Mutating a minibinder against a DUF3846 domain-containing protein

The target is a DUF3846 domain-containing protein from Arcicella.

Target sequence: MAKKIKALFIDVVKQTVTPIEIKNKFSEYYPLLECQIIEPIYLENSDVIYIDEEGLLCEQEGYFRLKGYPQVYAGHGLVIGTELNKQNEKDDGNCLSTLQDILNLIIFLRPNEVSGDDIEPFFEFIPYN

Starting binder sequence: GKKKYYVKVSQGGDPVLIIELEDNIKSFKFPAYDKRGRKRIISLSKKNVKKILEKASEYLDDDHPIIKNIKKLVQ

This is the structural model for those sequences.
């Protein structure tokens, strides 16, 4: 059953992090992240940052990275917490991270600030059927 | 003939997608299979479509419909 949770929205176009309330289901996350499939970045405090799993393949106006981590991420992020439901199963919940925690962690990047090696995919043509 | 060809996409050494190339390519939107095997439509940048053209051209002749149509798309 979906409920409203407190989250933090990482906007790579505006280069802002803002508190939001959102229902804890993926159908609410996809439009916000402007994607069709998400993947989590796991934080040490049990929060996750959901991102576009395929964002590096698309045209992008913004990127971000996390201090201390080499990976560059494309597009927006959504910081979500983790909690246990009544069946003792993991579910999305209120984020534990504060706005300041995420501002201290995030490095926003414009396209001209990322290396091609950081964001370039590798393509292999399959010549046989 | 009317074969489908495929392009494997990897990032950081990890497979991400398998893109389908069909004879009638008309846009930057391509059918693809994700890591979970689901078929979806993905939008690719012009830069990435040019890279696909380079790789496909190593194996397909310039007269192949896939090559001709991608060239039109990215010119």
């Amino acid at each position: 059953m979906a409920k409203k949770i407190k989250a933090l929205f990482i906007d790579v176009v505006k280069q802002t992090v803002t508190p939001i309330e959102i229902k804890n289901k993926f159908s609410e996350y996809y439009p916000l992240l402007e994607c069709q499939i998400i993947e989590p970045i796991y934080l040490e405090n049990s929060d996750v940052i959901y991102i576009d799993e395929e964002g590096l393949l698309c045209e992008q106006e913004g990127y971000f990275r996390l201090k201390g981590y080499p990976q560059v991420y494309a597009g927006h992020g959504l910081v979500i917490g983790t909690e246990l439901n009544k069946q003792n199963e993991k579910d999305d919940g209120n984020c534990l991270s504060t706005l300041q925690d995420i501002l201290n962690l995030i490095i926003f990047l414009r396209p001209n600030e990322v290396s091609g090696d950081d964001i370039e995919p590798f393509f292999e043509f399959i010549p046989y059927n | 003939g009317k074969k489908k060809y495929y392009v494997k996409v990897s990032q950081g050494g990890d497979p991400v997608l398998i893109i389908e190339l069909e004879d009638n390519i008309k846009s930057f939107k391509f059918p693809a299979y994700d890591k979970r095997g689901r078929k979806r439509i993905i939008s690719l940048s012009k830069k990435n479509v040019k890279k696909i053209l380079e790789k496909a051209s190593e194996y397909l002749d310039d007269d192949h419909p896939i090559i001709k149509n991608i060239k039109k798309l990215v010119q």

Every structure and binding outcome here comes from computation, and none has been measured.

Design 1. Introduced into the starting binder, our first working design, V9F and R36N produce a predicted loss in binding. They put an aromatic ring on the first strand and take a positive charge out of a loop. Neither version has a reliable placement on the target, so there are no contacts to explain the loss. Both mutations are dropped.

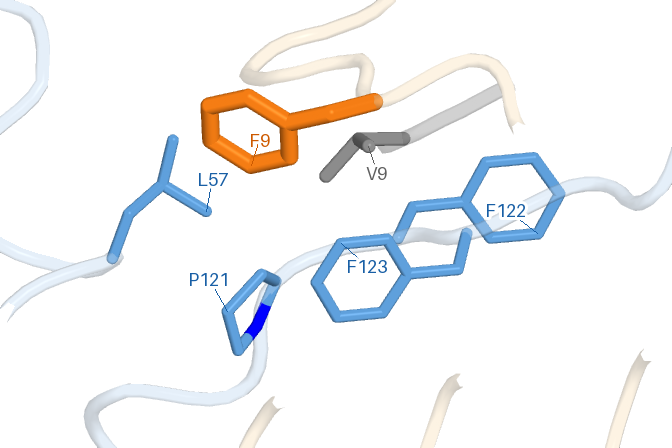
V9F beside target L57, P121, F122 and F123, with the old side chain gray, the new one orange and the target's residues blue. Dashes in these pictures mark polar contacts in a single prediction; the text counts only contacts that most of the models share.

Design 2. Once R36Q and K46Q are made, the binder is expected to grip the target about as tightly as the working design does. Two positive residues, in a loop and in the first helix, become neutral amides. The binding mode remains uncertain, so the tie says little about either charge, and the working design stays as it is.

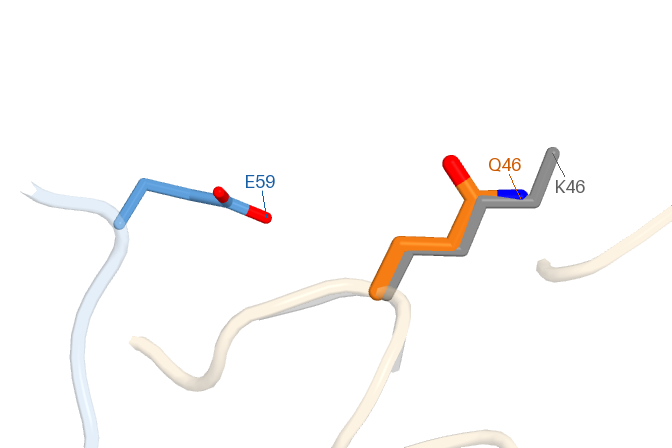
The binder's K46Q mutation with target E59.

Design 3. The way I read the prediction, V9T with I52E is a loss for binding. Both replace hydrophobic side chains with polar ones, on the first strand and first helix respectively. That could cost packing, but with no trustworthy docking before or after, I can't pin it on either mutation. Neither is kept.

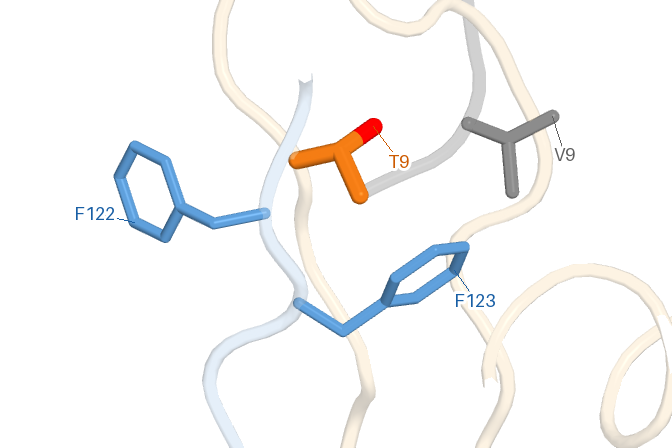
V9T with target F122 and F123, the old binder laid onto the new pose.

Design 4. Against the working design, Y59L is predicted to leave us with a poorer binder. A polar aromatic ring in the first helix gives way to a branched aliphatic side chain. As a single mutation it suggests that tyrosine suits this position better than leucine, though the complex is too uncertain to show why. The tyrosine stays.

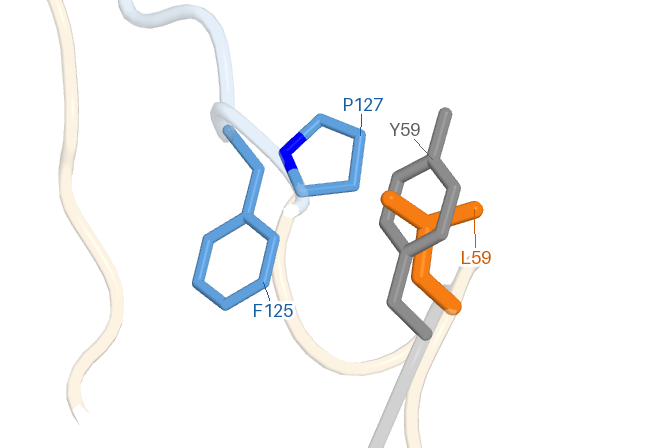
The binder's Y59L mutation with target F125 and P127.

Design 5. Against the working design, V7R with I41N likely loses on predicted binding. Hydrophobic residues on the first and fourth strands become charged and polar. Valine and isoleucine both suit strands well, so the fold itself may suffer, but there is still no dependable interface to inspect. The pair is discarded.

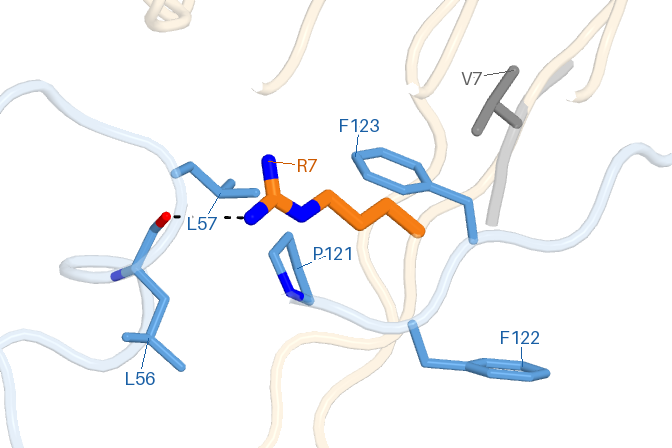
V7R with target L56, L57, P121, F122 and F123, the old binder laid onto the new pose.

Design 6. My guess from the model is that K3L and L17W leave binding unchanged. One removes a charge from the loop near the N-terminus, and the other adds a large ring to the second strand. The binder still has no convincing position on the target, and we continue with the starting sequence.

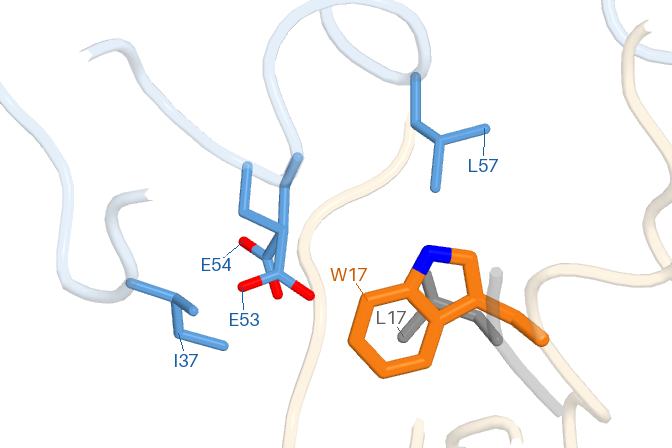
The binder's L17W mutation with target I37, E53, E54 and L57.

Design 7. Introduced into the working design, K47R produces a predicted gain in binding. There is now a pose worth interpreting, in which R47, in the binder's first helix, brushes target G116 and E120. Arginine keeps the positive charge and offers more hydrogen-bond donors, which plausibly suits this acidic stretch, although such light contact hardly explains the gain. K47R is carried forward.

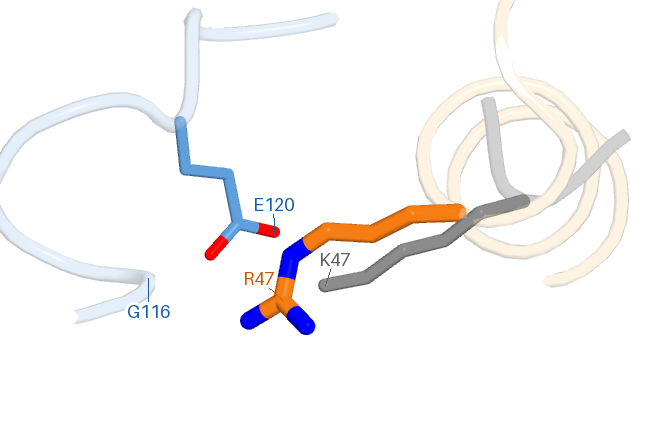
The binder's K47R mutation with target G116 and E120.

Design 8. Once R47M is made, the binder is predicted to hold the target about as tightly as the working design does. Methionine rests against target G116 and no longer reaches E120. Elsewhere, binder Q11 and G12 pick up contacts with target E120, and binder L44 with target L57. In exchange, binder K35 and K51 lose salt bridges to target E53 and E120, and binder R40 loses a hydrogen bond to target Q36. These changes may cancel, and a charge at binder position 47 seems dispensable here. R47 stays.

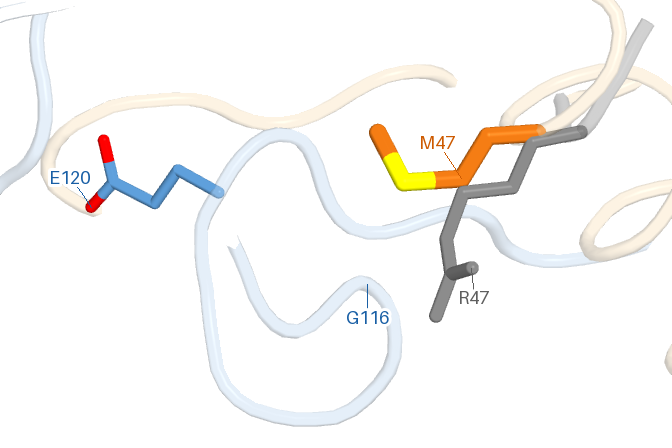
The binder's R47M mutation with target G116 and E120.

Design 9. As I read the model, Q11K is a gain for binding. The glutamine on the binder's first strand lies against target P121, whereas the lysine forms a salt bridge with target E39 and a hydrogen bond to the backbone of target E53. A long, positive side chain suits this acidic patch, apparently enough to outweigh the loss of binder K51's salt bridge to target E120. K11 joins the working design.

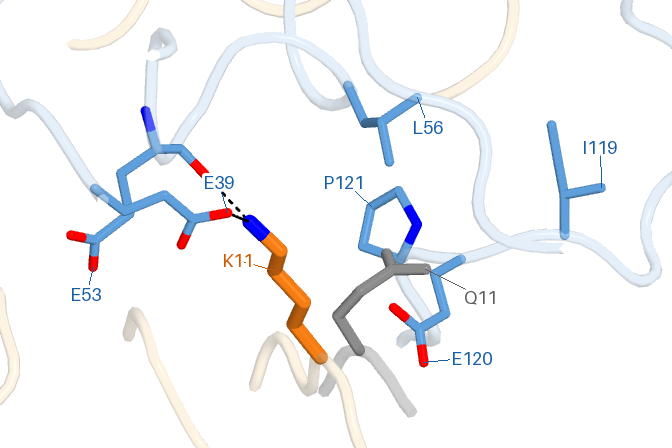
The binder's Q11K mutation with target E39, E53, L56, I119, E120 and P121.

Design 10. Against the working design, K35R with K51L is predicted to make a better binder. In the binder's loop, K35 only grazes target E53, while R35 forms a salt bridge with it. In the helix, L51 gives up lysine's hydrogen bond to the backbone of target I119, but packs against target E120 as well as F123. Binder D34 and I41 also gain contacts with target I37 and Q36, respectively. Either mutation could be responsible, and both are kept.

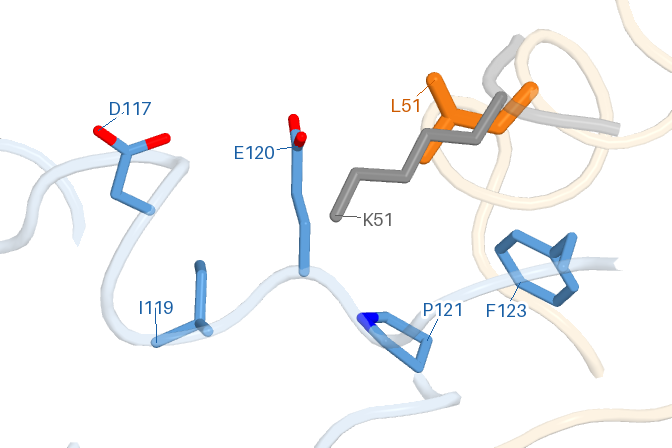
The binder's K51L mutation with target D117, I119, E120, P121 and F123.

Design 11. Against the working design, L51K likely loses on modelled binding. This reversal leaves the binder's R35 in place, so it isolates the leucine. Lysine still lies on target F123 and hydrogen-bonds to the backbone of target G116, but it stops packing against target E120. Binder D34 and R40 also come off target I37, while binder G12 and L44 gain contacts. I infer that a hydrophobic side chain is the better neighbor for the target's F123 ring, even with acidic residues nearby. L51 stays.

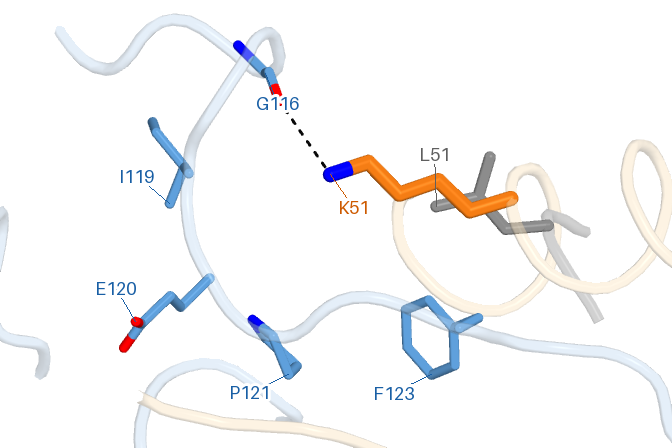
The binder's L51K mutation with target G116, I119, E120, P121 and F123.

Design 12. My guess from the prediction is that S10T and N48G weaken binding. On the binder's first strand, threonine keeps serine's backbone hydrogen bond with target F122. In the helix, N48 hydrogen-bonds to the backbones of target L56 and L57 and packs against F123, and glycine retains only a faint touch on that ring. Contacts around target Q36 and I37 also reshuffle. The missing amide is my main suspect, though the pair doesn't isolate it. Neither mutation is adopted here.

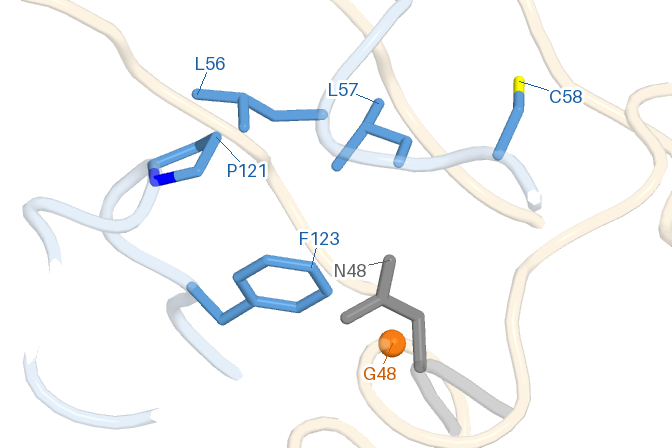
The binder's N48G mutation with target L56, L57, C58, P121 and F123.

Design 13. Introduced into the working design, L44I and Y59H produce a gain in computed binding. Binder residue 44, in the loop before the helix, skims target L57 as either leucine or isoleucine. Histidine sits against target F125 and P127 just as tyrosine does. Given the predicted loss with Y59L, a flat ring may suit this spot, but the unchanged contacts don't explain the gain or divide the credit. Both mutations go forward.

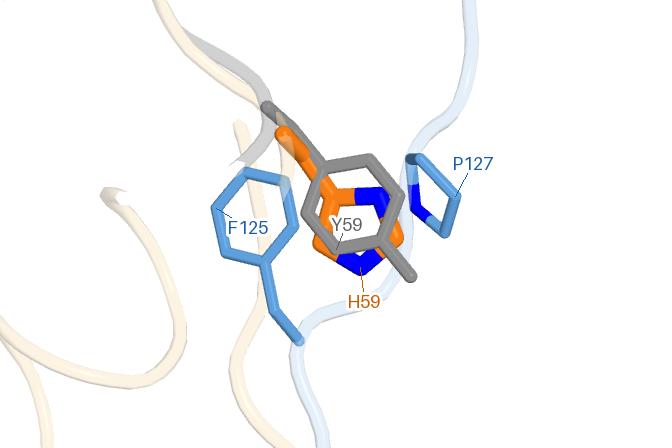
The binder's Y59H mutation with target F125 and P127.

Design 14. Once V9A and S10T are made, the binder is expected to grip the target more tightly than the working design does. On the first strand, V9 packs against target L57, P121 and F123, while alanine touches only F123. T10 preserves the backbone bond with target F122. Binder K11 gains packing on target L56, and binder V16 and L17 on target E54, while binder H59 leaves target P127. Perhaps the smaller alanine lets the sheet settle closer, or threonine's preference for strands steadies the pairing. Both are kept, with the credit unresolved.

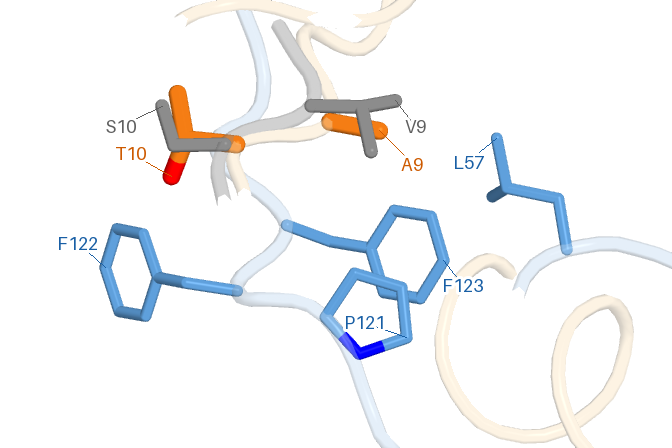
The binder's V9A and S10T mutations with target L57, P121, F122 and F123.

Design 15. The way I see the prediction, D34N with S43A is a loss for binding. D34, on the binder's third strand, sits near the similarly charged target E54, so neutralizing it might seem helpful. Yet N34 makes only glancing contact with target I37 and E54, binder L17 comes off target E54, and binder R38 loses its hydrogen bond to the backbone of target Q36. Binder residue 43, on the fourth strand, grazes target L57 and C58 either way. Both mutations are dropped.

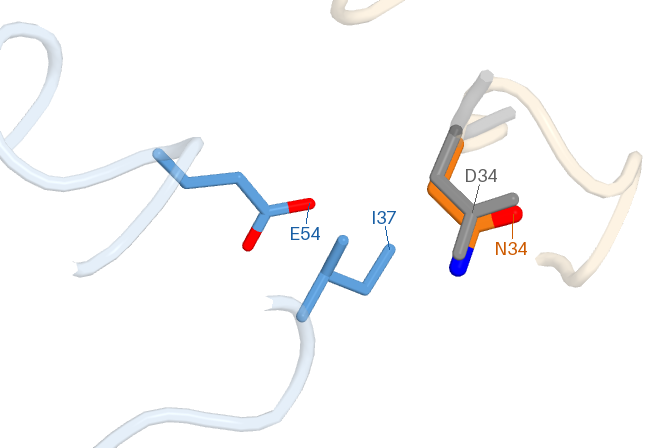
The binder's D34N mutation with target I37 and E54.

Design 16. Against the working design, S43A with E58G is predicted to leave binding about the same. Alanine keeps serine's light contact with target L57 and C58, and binder position 58, in the helix, has no lasting contact with the target in either form. This points toward D34N as the cause of the previous loss. The aspartate may help organize the binder's neighboring arginine-rich loop, though that is only an inference. The working design is unchanged.

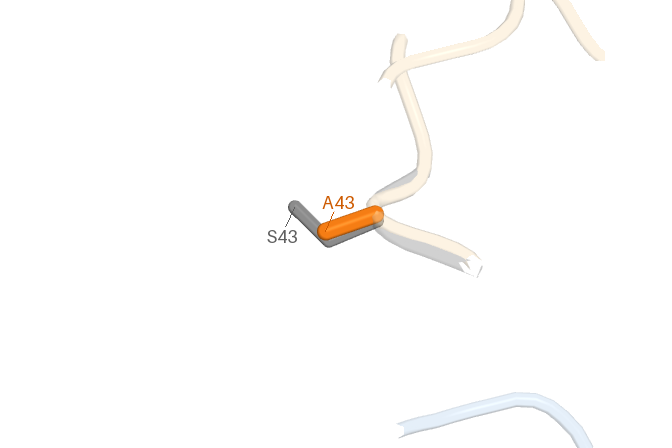
The binder's S43A mutation, with no target residue close enough to be drawn.

Design 17. Against the working design, A9N with A56L likely loses on predicted binding, and by a wide margin. In the working design, A9 on the first strand packs against target F123, and A56 in the helix against target F125. With both enlarged, the binder no longer docks reliably. A polar amide may be unwelcome beside one ring, or leucine may crowd the other. Both alanines stay.

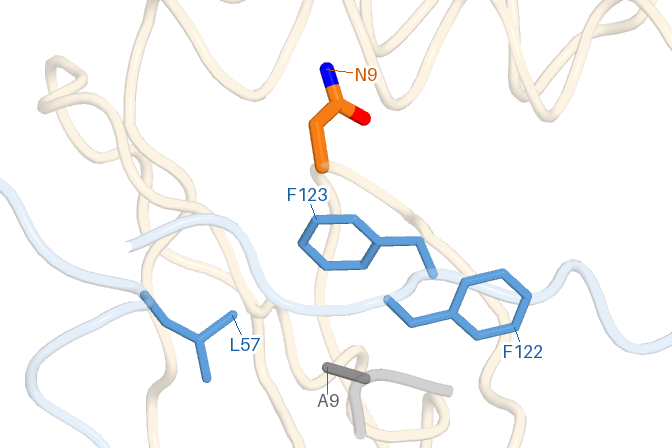
A9N with target L57, F122 and F123, the variant laid onto the earlier design's pose.

Design 18. My guess from the model is that V16K and A56W weaken binding severely. The binder shifts on the target, and W56 lands on target F123, whereas alanine sits on F125. On the second strand, V16's packing against target E53 and E54 gives way to fleeting contacts by lysine, despite its complementary charge. Binder R36 and R38 lose their hold on target I37 and Q36. Both designs that enlarge A56 suffer large predicted losses, which suggests a tight space, although each carries a second mutation. This pair is rejected too.

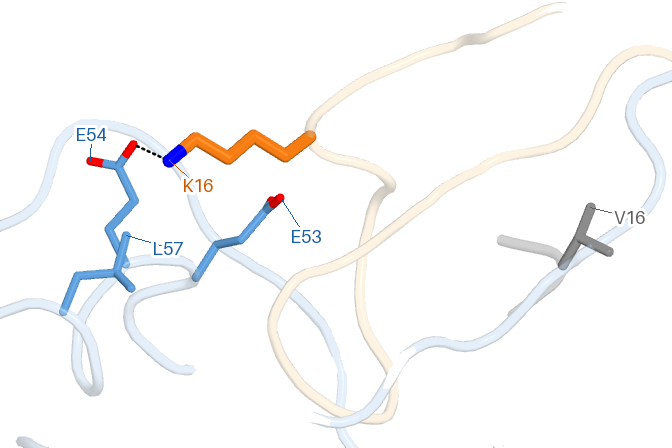
V16K with target E53, E54 and L57, the old binder laid onto the new pose.

Design 19. Introduced into the working design, N48Y produces a large predicted loss in binding. The binder's asparagine hydrogen-bonds to the backbones of target L56 and L57 while packing against P121 and F123, and with tyrosine there is no credible pose at all. The ring is probably too bulky and cannot reproduce those bonds. Together with the design carrying N48G, this suggests that the site needs a compact amide. N48 stays.

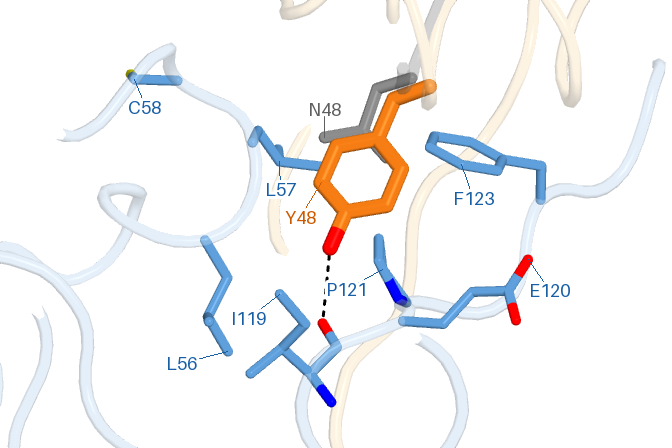
The binder's N48Y mutation with target L56, L57, C58, I119, E120, P121 and F123.

The best overall is design 14, which carries V9A, S10T, Q11K, K35R, L44I, K47R, K51L and Y59H. It is predicted to bind far better than the starting sequence, and its modelled interface is well defined.

Final binder sequence: GKKKYYVKATKGGDPVLIIELEDNIKSFKFPAYDRRGRKRIISISKRNVKLILEKASEHLDDDHPIIKNIKKLVQ

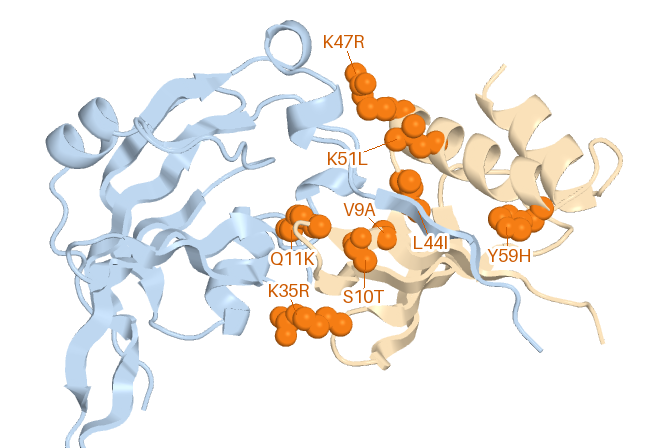
The whole final complex, with the target pale blue, the binder pale orange and the side chains that differ from the start as orange spheres.

So what does this target want? The predictions favor a binder strand that pairs with the target's own, with binder Y6, K8 and T10 making backbone hydrogen bonds to target I126, E124 and F122. Alongside that pairing, the target's F123 and F125 rings need a mostly nonpolar cover. Binder V7, A9, L51, I52 and K55 lie against F123, and binder Y5, V7, A56, H59 and L60 against F125. Within this cover, the models favor leucine over lysine at 51, and appear to prefer alanine at 9 and 56 and a ring at 59.

On the target's 56–59 stretch, the predictions favor hydrogen bonds to the backbone. Binder N48 supplies a small amide for this, supported by backbone bonds from binder S45 and K46 to target L57 and E59. Around the edges, they favor positive residues that reach specific carboxylates: binder K11 to target E39, R35 to E53, R40 to E54, K8 to E124 and R47 to E120. Of these, K11 has the clearest support, while methionine does about as well as arginine at 47 in the design where it is tried.

The predictions argue against a bulky ring at binder position 48 and, less directly, against glycine there, larger side chains at 56 or an amide at 9. They also caution against choosing residues by charge alone, since the designs that neutralize binder D34 or put lysine at binder position 16 or 51 are all predicted to bind more weakly, despite the acidic surface they face.